Side-chain requirements of a nanobody directed at a bacterial winged helix-turn-helix regulator

The site on this bacterial winged helix-turn-helix transcriptional regulator posed a mixed chemical problem. Acidic side chains, which are costly to remove from water, lay beside nonpolar patches and exposed backbone groups, and a binder had to accommodate all of them at once. The starting design was a 125-residue nanobody. All structures and binding effects described here were computed, not measured.

Target sequence: MPDGPPTWHFLSNHAHVLISIAVDPDLTVRELAQHIGITERAVIRIIGELDEGGFLERTREGRRNHYEVHLDRPLRHPVEAHCTVGDLVQMHLKEEMAGQEG

Starting nanobody sequence: QVQLVESGGGSVQAGGSLRLSCAASGNSYVLLPMGWFRQGPGKEREGVASINTASGKTYYTDSVKGRFTISQDNAKNTIYLQMNSLKPEDTAMYFCAGSSSVSRYRLDPSKYDYWGRGTQVTVSS

A model of the two together, with the target as the first chain:
Amino acid sequence: MPDGPPTWHFLSNHAHVLISIAVDPDLTVRELAQHIGITERAVIRIIGELDEGGFLERTREGRRNHYEVHLDRPLRHPVEAHCTVGDLVQMHLKEEMAGQEG
Amino acid sequence: QVQLVESGGGSVQAGGSLRLSCAASGNSYVLLPMGWFRQGPGKEREGVASINTASGKTYYTDSVKGRFTISQDNAKNTIYLQMNSLKPEDTAMYFCAGSSSVSRYRLDPSKYDYWGRGTQVTVSS
């Protein structure tokens, strides 16, 4: 049982959205919202901001959104600008790979 | 700069098996989509199999499903293609590819930025 919602997180919801799409570009807005724990409206806004920033491209194919995440794009904040989107996603990958050791 | 080096190609009789390997080196970016592509004589390059290296999820073109298996060894930055029940129609130059972008178009060669030089697979009847 959760003890209550946390008041802060180490990564922004922009990072959560970007990582989630890079791991599975088939996720819908509804699935992203559920996975991250924010509203669909917030997901749509964040995707738009990431698109404007050049970290992903959103295009529409009929009734579906298509996402392309650019892993080689440097992170924006000067503290981590030597790192890329790919480095950010790799942090998540290390957790998924940890279960391979016996 | 990323380099992709294939190995394991050769000649086999129909019904035989081959295992291709592709080692990635010099990688300054995470290559989430990696895959195998092939080009037969006079044909355009086509996707064979791909893997999302973060999720482990795999994708195959219909003509190889059940016969080919893509896999990975992330500790060695290597992907493999196990090719069983080979047919003469599988004869082609096989290329390893990777991308610095991730999208749903997993078998589209235009979505891949990094390419190996290729390894020839020849299946005789």
């Amino acid at each position: 049982m959760p003890d209550g919602p946390p008041t802060w997180h180490f990564l922004s919801n922009h990072a959560h959205v970007l990582i989630s799409i890079a791991v599975d570009p088939d996720l819908t807005v509804r699935e992203l919202a559920q996975h991250i724990g924010i509203t669909e409206r917030a997901v749509i806004r964040i995707i738009g901001e990431l698109d404007e920033g050049g970290f992903l491209e959103r295009t529409r194919e009929g009734r579906r959104n298509h996402y392309e995440v650019h892993l080689d794009r440097p992170l924006r904040h000067p503290v981590e600008a030597h790192c890329t989107v790919g480095d950010l996603v790799q942090m998540h990958l290390k957790e998924e790979m940890a279960g391979q050791e016996g | 700069q990323v380099q992709l080096v294939e190995s394991g190609g050769g000649s086999v009789q129909a019904g035989g098996s081959l295992r291709l390997s592709c080692a990635a080196s010099g990688n300054s970016y995470v290559l989430l989509p990696m895959g195998w592509f092939r080009q037969g004589p006079g044909k355009e390059r086509e996707g064979v199999a791909s893997i999302n290296t973060a999720s482990g999820k795999t994708y195959y073109t219909d003509s190889v499903k059940g016969r080919f298996t893509i896999s990975q060894d992330n500790a060695k930055n290597t992907i493999y293609l196990q090719m069983n029940s080979l047919k003469p129609e599988d004869t082609a130059m096989y290329f390893c590819a990777g991308s610095s972008s991730v999208s749903r178009y997993r078998l589209d060669p235009s979505k891949y930025d990094y390419w190996g030089r290729g390894t020839q697979v020849t299946v005789s009847s």

Residues are numbered sequentially along each chain, not by an antibody scheme, and belong to the binder unless assigned to the target. Each variant was made from and compared with the parent sequence, meaning the best design up to that point.

The first variant was Y29F/S55N/Y105K. Y29 in CDR1 had rested against target D72, S55 in CDR2 had grazed target V23 and E96, and Y105 in CDR3 had hydrogen-bonded to target E61 and touched target H66. The replacements left predicted binding about the same, and the parent sequence was kept. F29 had no stable contact, but N55 hydrogen-bonded to the backbone of target V23, S101 hydrogen-bonded to target E68, and K105 formed a salt bridge with target E61. Gains and losses may have cancelled.

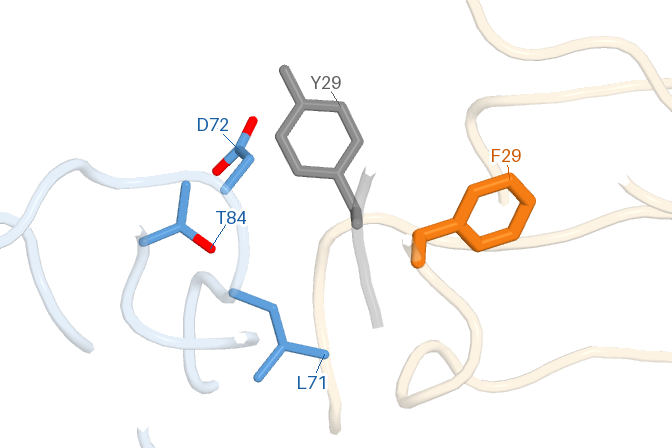
Y29F near target L71, D72 and T84, with the old side chain in gray, the new one in orange and target residues in blue. Only one of the repeated predictions is pictured each time, with dashes for its possible hydrogen bonds; some don't hold up in repeat predictions, and the text doesn't count them.

S55T/V102M altered the lightly engaged S55 along with V102, a CDR3 residue that had nestled against target A22, P25 and L71 while hydrogen-bonding, backbone to backbone, with target V69. The complex was predicted to be less tight than that of the parent sequence. No reliable binding geometry emerged, so contacts could not explain the loss.

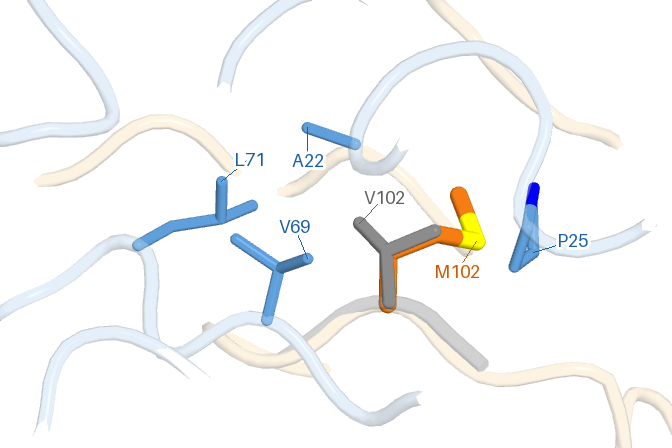
V102M with target A22, P25, V69 and L71.

V102M/R104M paired the same replacement of V102 with one at R104, which had formed a salt bridge with target D26 close to the like charge of target R64. Following these changes, the nanobody was predicted to bind more weakly. Again it could not be placed with confidence. V102M was common to both losses and may have been too long for its niche, although it was never tested alone.

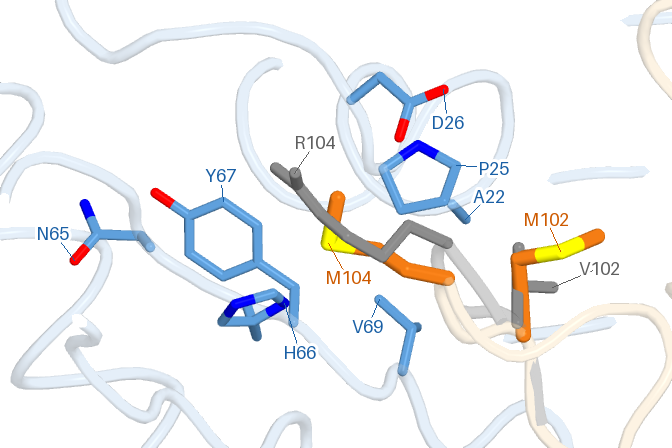
V102M and R104M with target A22, P25, D26, H66 and V69.

Y29N/V30T replaced the tyrosine lying against target D72 and the valine lying against target G86 and Q90. Modelled binding rose, and this variant became the parent sequence. N29 only brushed target D87 and Q90, and T30 kept contact with target G86. In CDR3, new hydrogen bonds linked S101 to target E68 and both R104 and Y105 to target H66, suggesting that the altered CDR1 let that loop settle more favorably.

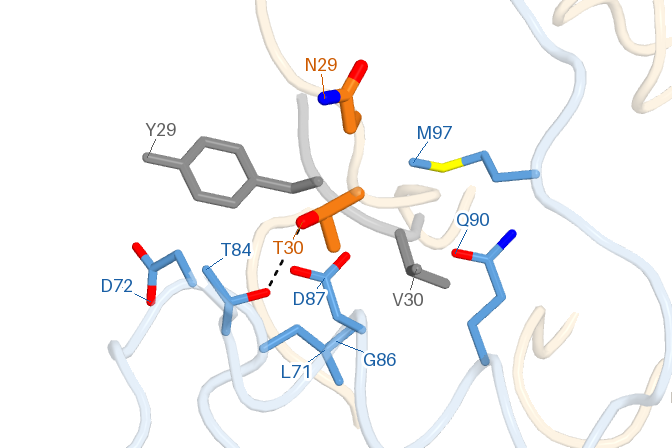
Y29N and V30T with target D72, G86, D87 and Q90.

In A54W/V102R, the outgoing alanine had lightly touched target L93, and the valine had met target A22 and L71 and the backbone of target V69. Predicted affinity came out far behind that of the parent sequence. No dependable arrangement was obtained, though either a bulky ring in place of a methyl group or a charge in a nonpolar niche could have been disruptive.

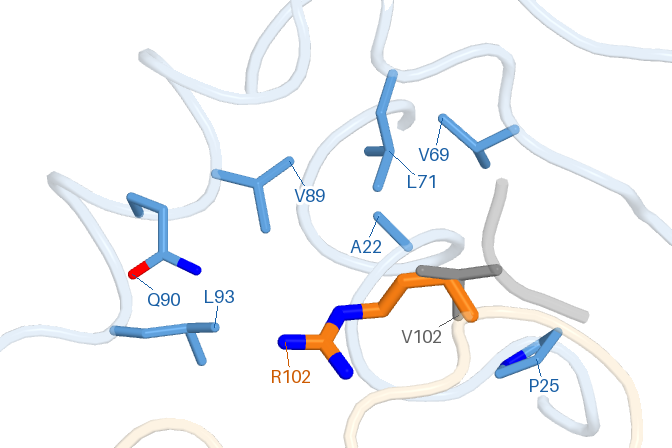
V102R with target A22, P25, V69 and L71.

L32N/S100M changed L32, which had no stable contact in this parent sequence, and S100, which touched target D72 and shared a backbone hydrogen bond with target L71. With both included, the nanobody was expected to outbind the parent sequence, and both were carried forward. The binder shifted, N32 settled against target L71, and N52 gained a hydrogen bond to the backbone of target A22. M100 kept the contacts of the serine, so the benefit may have come from the overall repositioning.

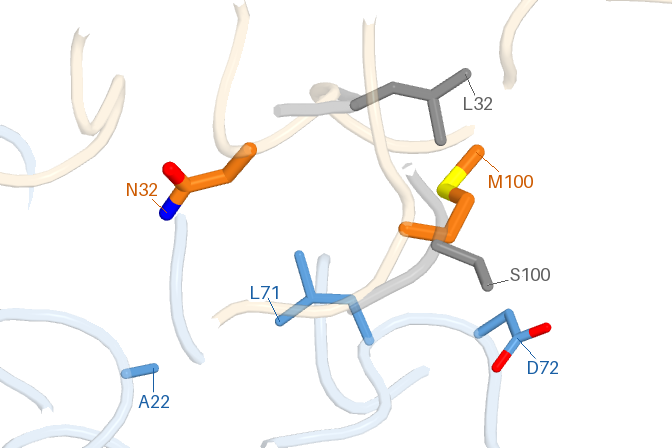
L32N and S100M with target A22, L71 and D72.

N32F/R104N replaced the asparagine beside target L71 and the arginine that engaged target D26 and H66 near target R64. The pair impaired predicted binding. N104 hydrogen-bonded to target D26 and to the backbone of target P25 and Y67, but the binder moved, F32 scarcely reached target L71, and V102 lost target A22. The new polar bonds apparently did not make up for the lost packing and salt bridge.

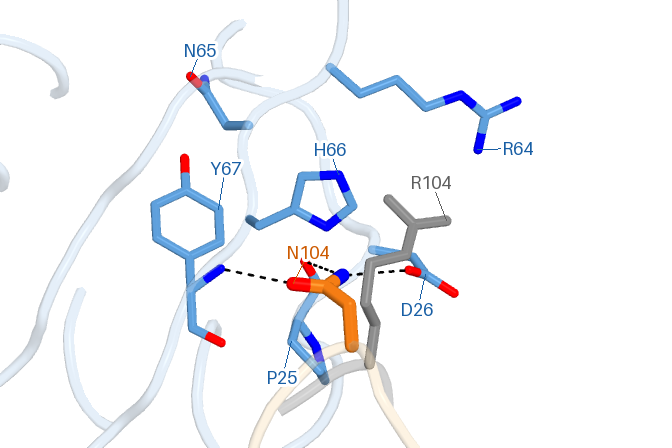
R104N with target P25, D26, R64, H66 and Y67.

G56K/V102Y combined a change at G56, which had no stable contact, with an aromatic replacement for the valine seated among target A22, P25 and L71. The modelled complex was much less tight than that of the parent sequence. Its geometry was uncertain, but the result was consistent with limited room at position 102.

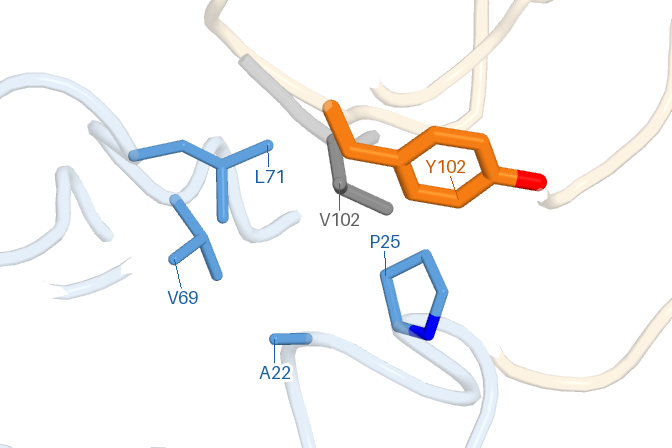
V102Y with target A22, P25, V69 and L71.

V102I/Y105R/R106Y changed the same valine, the tyrosine contacting target E61 and H66, and an arginine paired with target D26. After these replacements, the nanobody was predicted to bind more weakly. I102 preserved the contacts of the valine and R105 formed a salt bridge with target E61, while Y106 lay against target P25. Loss of the salt bridge from position 106 to target D26 was a plausible cause, though it was not isolated.

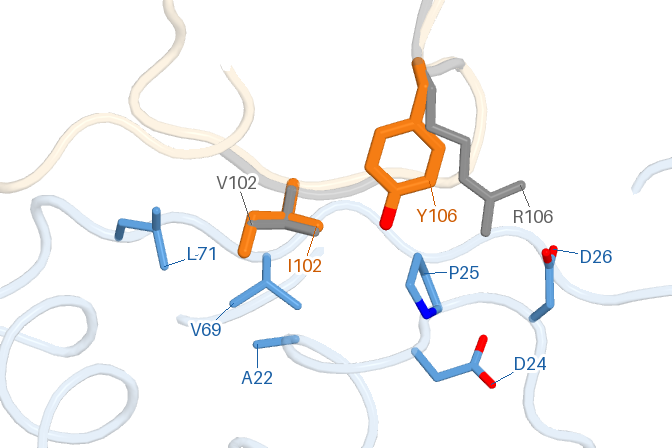
V102I and R106Y with target A22, P25, D26 and L71.

In T30V/S99A/R104I, T30 had been skimming target L71 and Q90, S99 had no stable contact, and R104 still engaged target D26 and H66 near target R64. Binding rose in the prediction, and the variant became the parent sequence. The restored V30 packed against target G86 and Q90, A99 remained unengaged, and I104 lay across target P25, D26 and H66. Nonpolar packing and relief of charge repulsion may have outweighed the loss of the arginine's salt bridge and of a hydrogen bond from S101 to target H70.

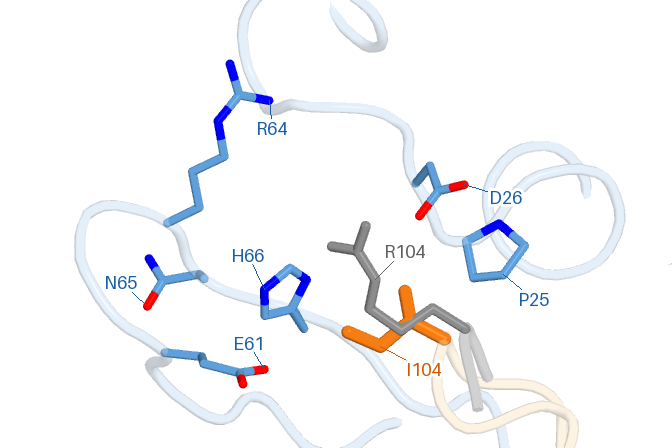
R104I with target P25, D26, R64 and H66.

S103Q/I104Y enlarged the serine resting on target E68 and the isoleucine spanning target P25, D26 and H66. Set against the parent sequence, computed affinity fell far behind. Q103 still touched target E68 and S55 gained a hydrogen bond to the backbone of target V23, but Y104 reached only target H66, and K111 lost its salt bridge with target E68. The larger side chains probably fitted this surface less closely.

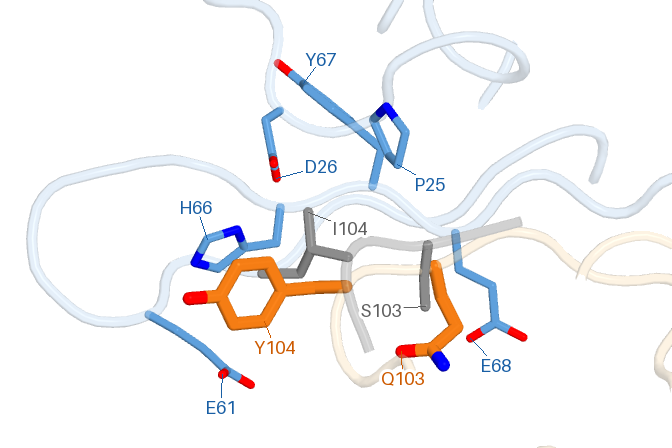
S103Q and I104Y with target P25, D26, H66 and E68.

T53Y/R106S replaced a threonine in glancing contact with target L93 and the arginine paired with target D26. With these included, the nanobody was expected to underperform the parent sequence by a wide margin. No credible placement was found, so added bulk in CDR2 and removal of the positive charge both remained possible causes.

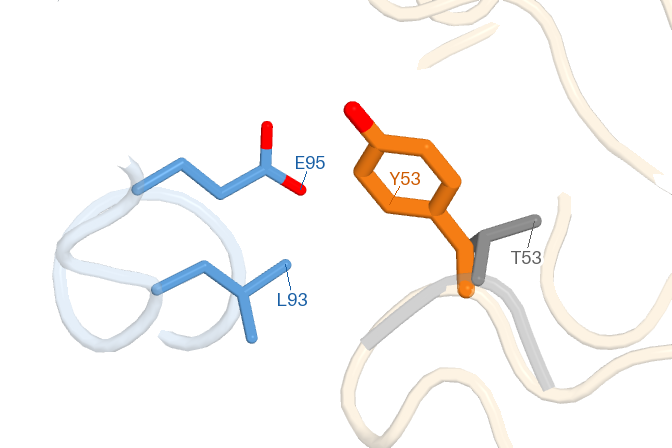
T53Y with target L93 and E95.

N32T/I51F/G56S involved residues with little direct contact: N32 had brushed target A22 and L71, G56 had brushed target Q100, and I51 had no stable partner on the target. The combination greatly impaired predicted binding. T32 packed against target L71, S56 grazed target E96 and F51 stayed unengaged, but the binder shifted, separating V30 from target G86 and breaking the bond from N52 to target A22. The replacements may have acted indirectly, by changing how the loops were presented.

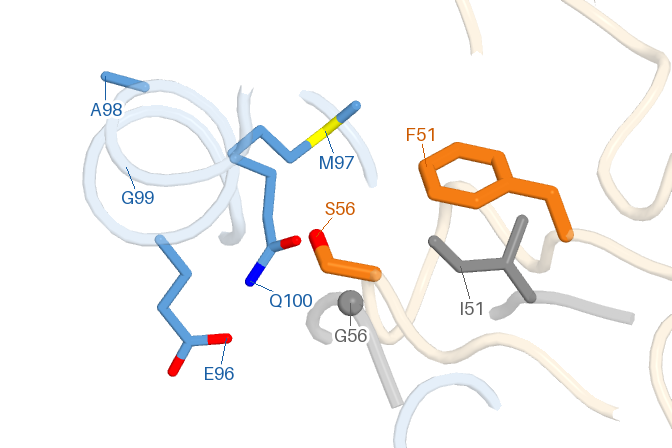
G56S and I51F with target E96, A98 and Q100.

V30P/S103A changed the valine against target G86 and Q90 and the serine against target E68. The complex was predicted to be far less tight than that of the parent sequence. P30 kept only target Q90, while A103 still touched target E68. N29 gained hydrogen bonds to target T84 and D87, and N32 packed against target L71, so the contacts did not readily explain so large a loss.

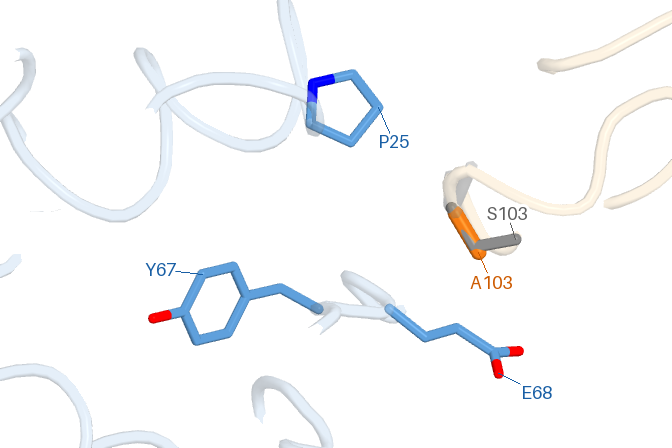
S103A with target P25, Y67 and E68.

In A54L/Y59M/S103F, A54 had lightly touched target V23, V89 and L93, Y59 had no stable contact, and S103 had rested on target E68. Following the replacements, modelled binding was much weaker. The nanobody could not be positioned reliably, leaving crowding at position 54 or 103 as a conjecture.

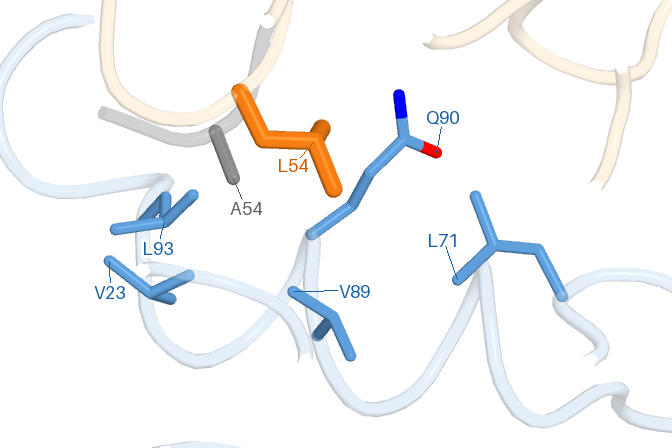
A54L with target V23, V89 and L93.

S55M/M100Y replaced a serine grazing target V23 and A98 and the methionine that engaged target L71 and D72. Predicted binding dropped sharply. M55 packed against target V23 and Y100 kept the contacts of the methionine, but the binder moved, parting V30 from target G86 and both N52 and V102 from target A22. The added bulk may have been accommodated at the expense of the wider interface.

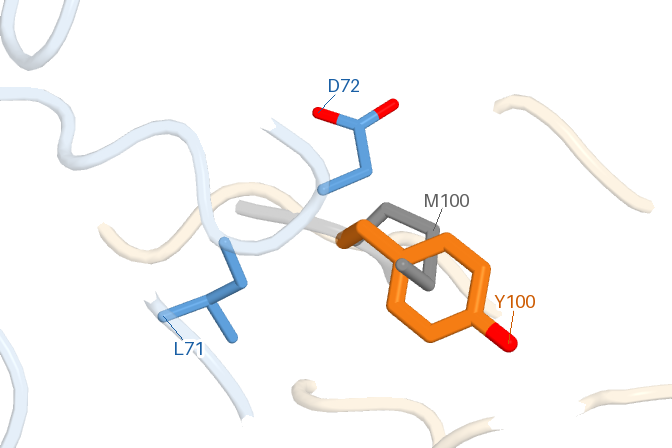
M100Y with target L71 and D72.

N52S/I104V shortened the asparagine bonded to the backbone of target A22 and the isoleucine lying across target P25, D26 and H66. Predicted affinity came out behind that of the parent sequence. In a shifted complex, V104 kept the same partners and A54 packed against target V23, which S52 only skimmed. Serine may have been too short to maintain the hydrogen bond, though a cost from the smaller valine could not be excluded.

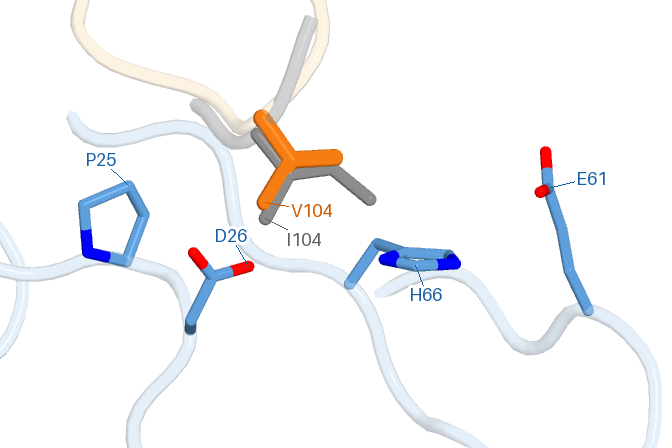
I104V with target P25, D26 and H66.

The best design was therefore the one produced by T30V/S99A/R104I. It differed from the start by Y29N/L32N/S99A/S100M/R104I, position 30 having returned to valine. Its predicted binding was far better than that of the starting nanobody, and its interface was modelled with moderate confidence.

Final nanobody sequence: QVQLVESGGGSVQAGGSLRLSCAASGNSNVLNPMGWFRQGPGKEREGVASINTASGKTYYTDSVKGRFTISQDNAKNTIYLQMNSLKPEDTAMYFCAGAMSVSIYRLDPSKYDYWGRGTQVTVSS

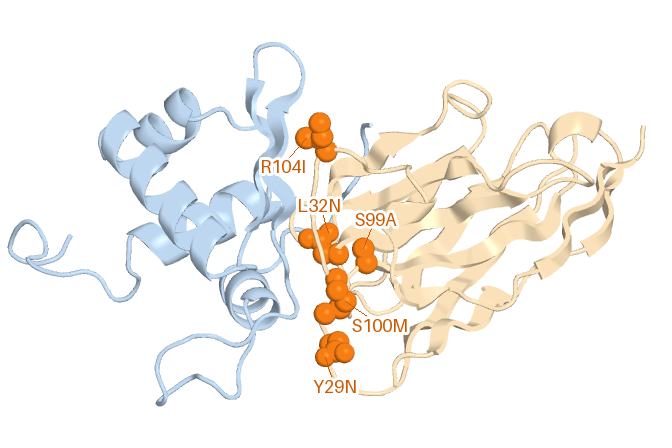
The whole final complex, with the target in pale blue, the binder in pale orange and the side chains that differ from the start as orange spheres.

Because every variant combined several replacements, the preferences of single positions remained inferences. The predictions favored an interface carried mainly by CDR3, with backbone hydrogen bonds from M100 and V102 to target L71 and V69. They favored compact, branched nonpolar side chains at its center: valine at 102, among target A22, P25 and L71, and isoleucine at 104, where arginine had sat close to target R64. The surrounding acids were best served by polar or positive partners, with R106 for target D26, Y105 for target E61 (where lysine also appeared tolerable), and S101, S103 and K111 for target E68. Outside CDR3, the favored supports were V30 against target G86 and Q90 and N52 bonded to the backbone of target A22, accompanied by asparagines at 29 and 32. The predictions disfavored variants that enlarged position 102, replaced S103 or R106, shortened N52, put proline at 30, or placed bulky side chains at 53 or 54 or aromatic rings at 100 or 104. They generally favored preserving this network over adding a local contact that displaced it.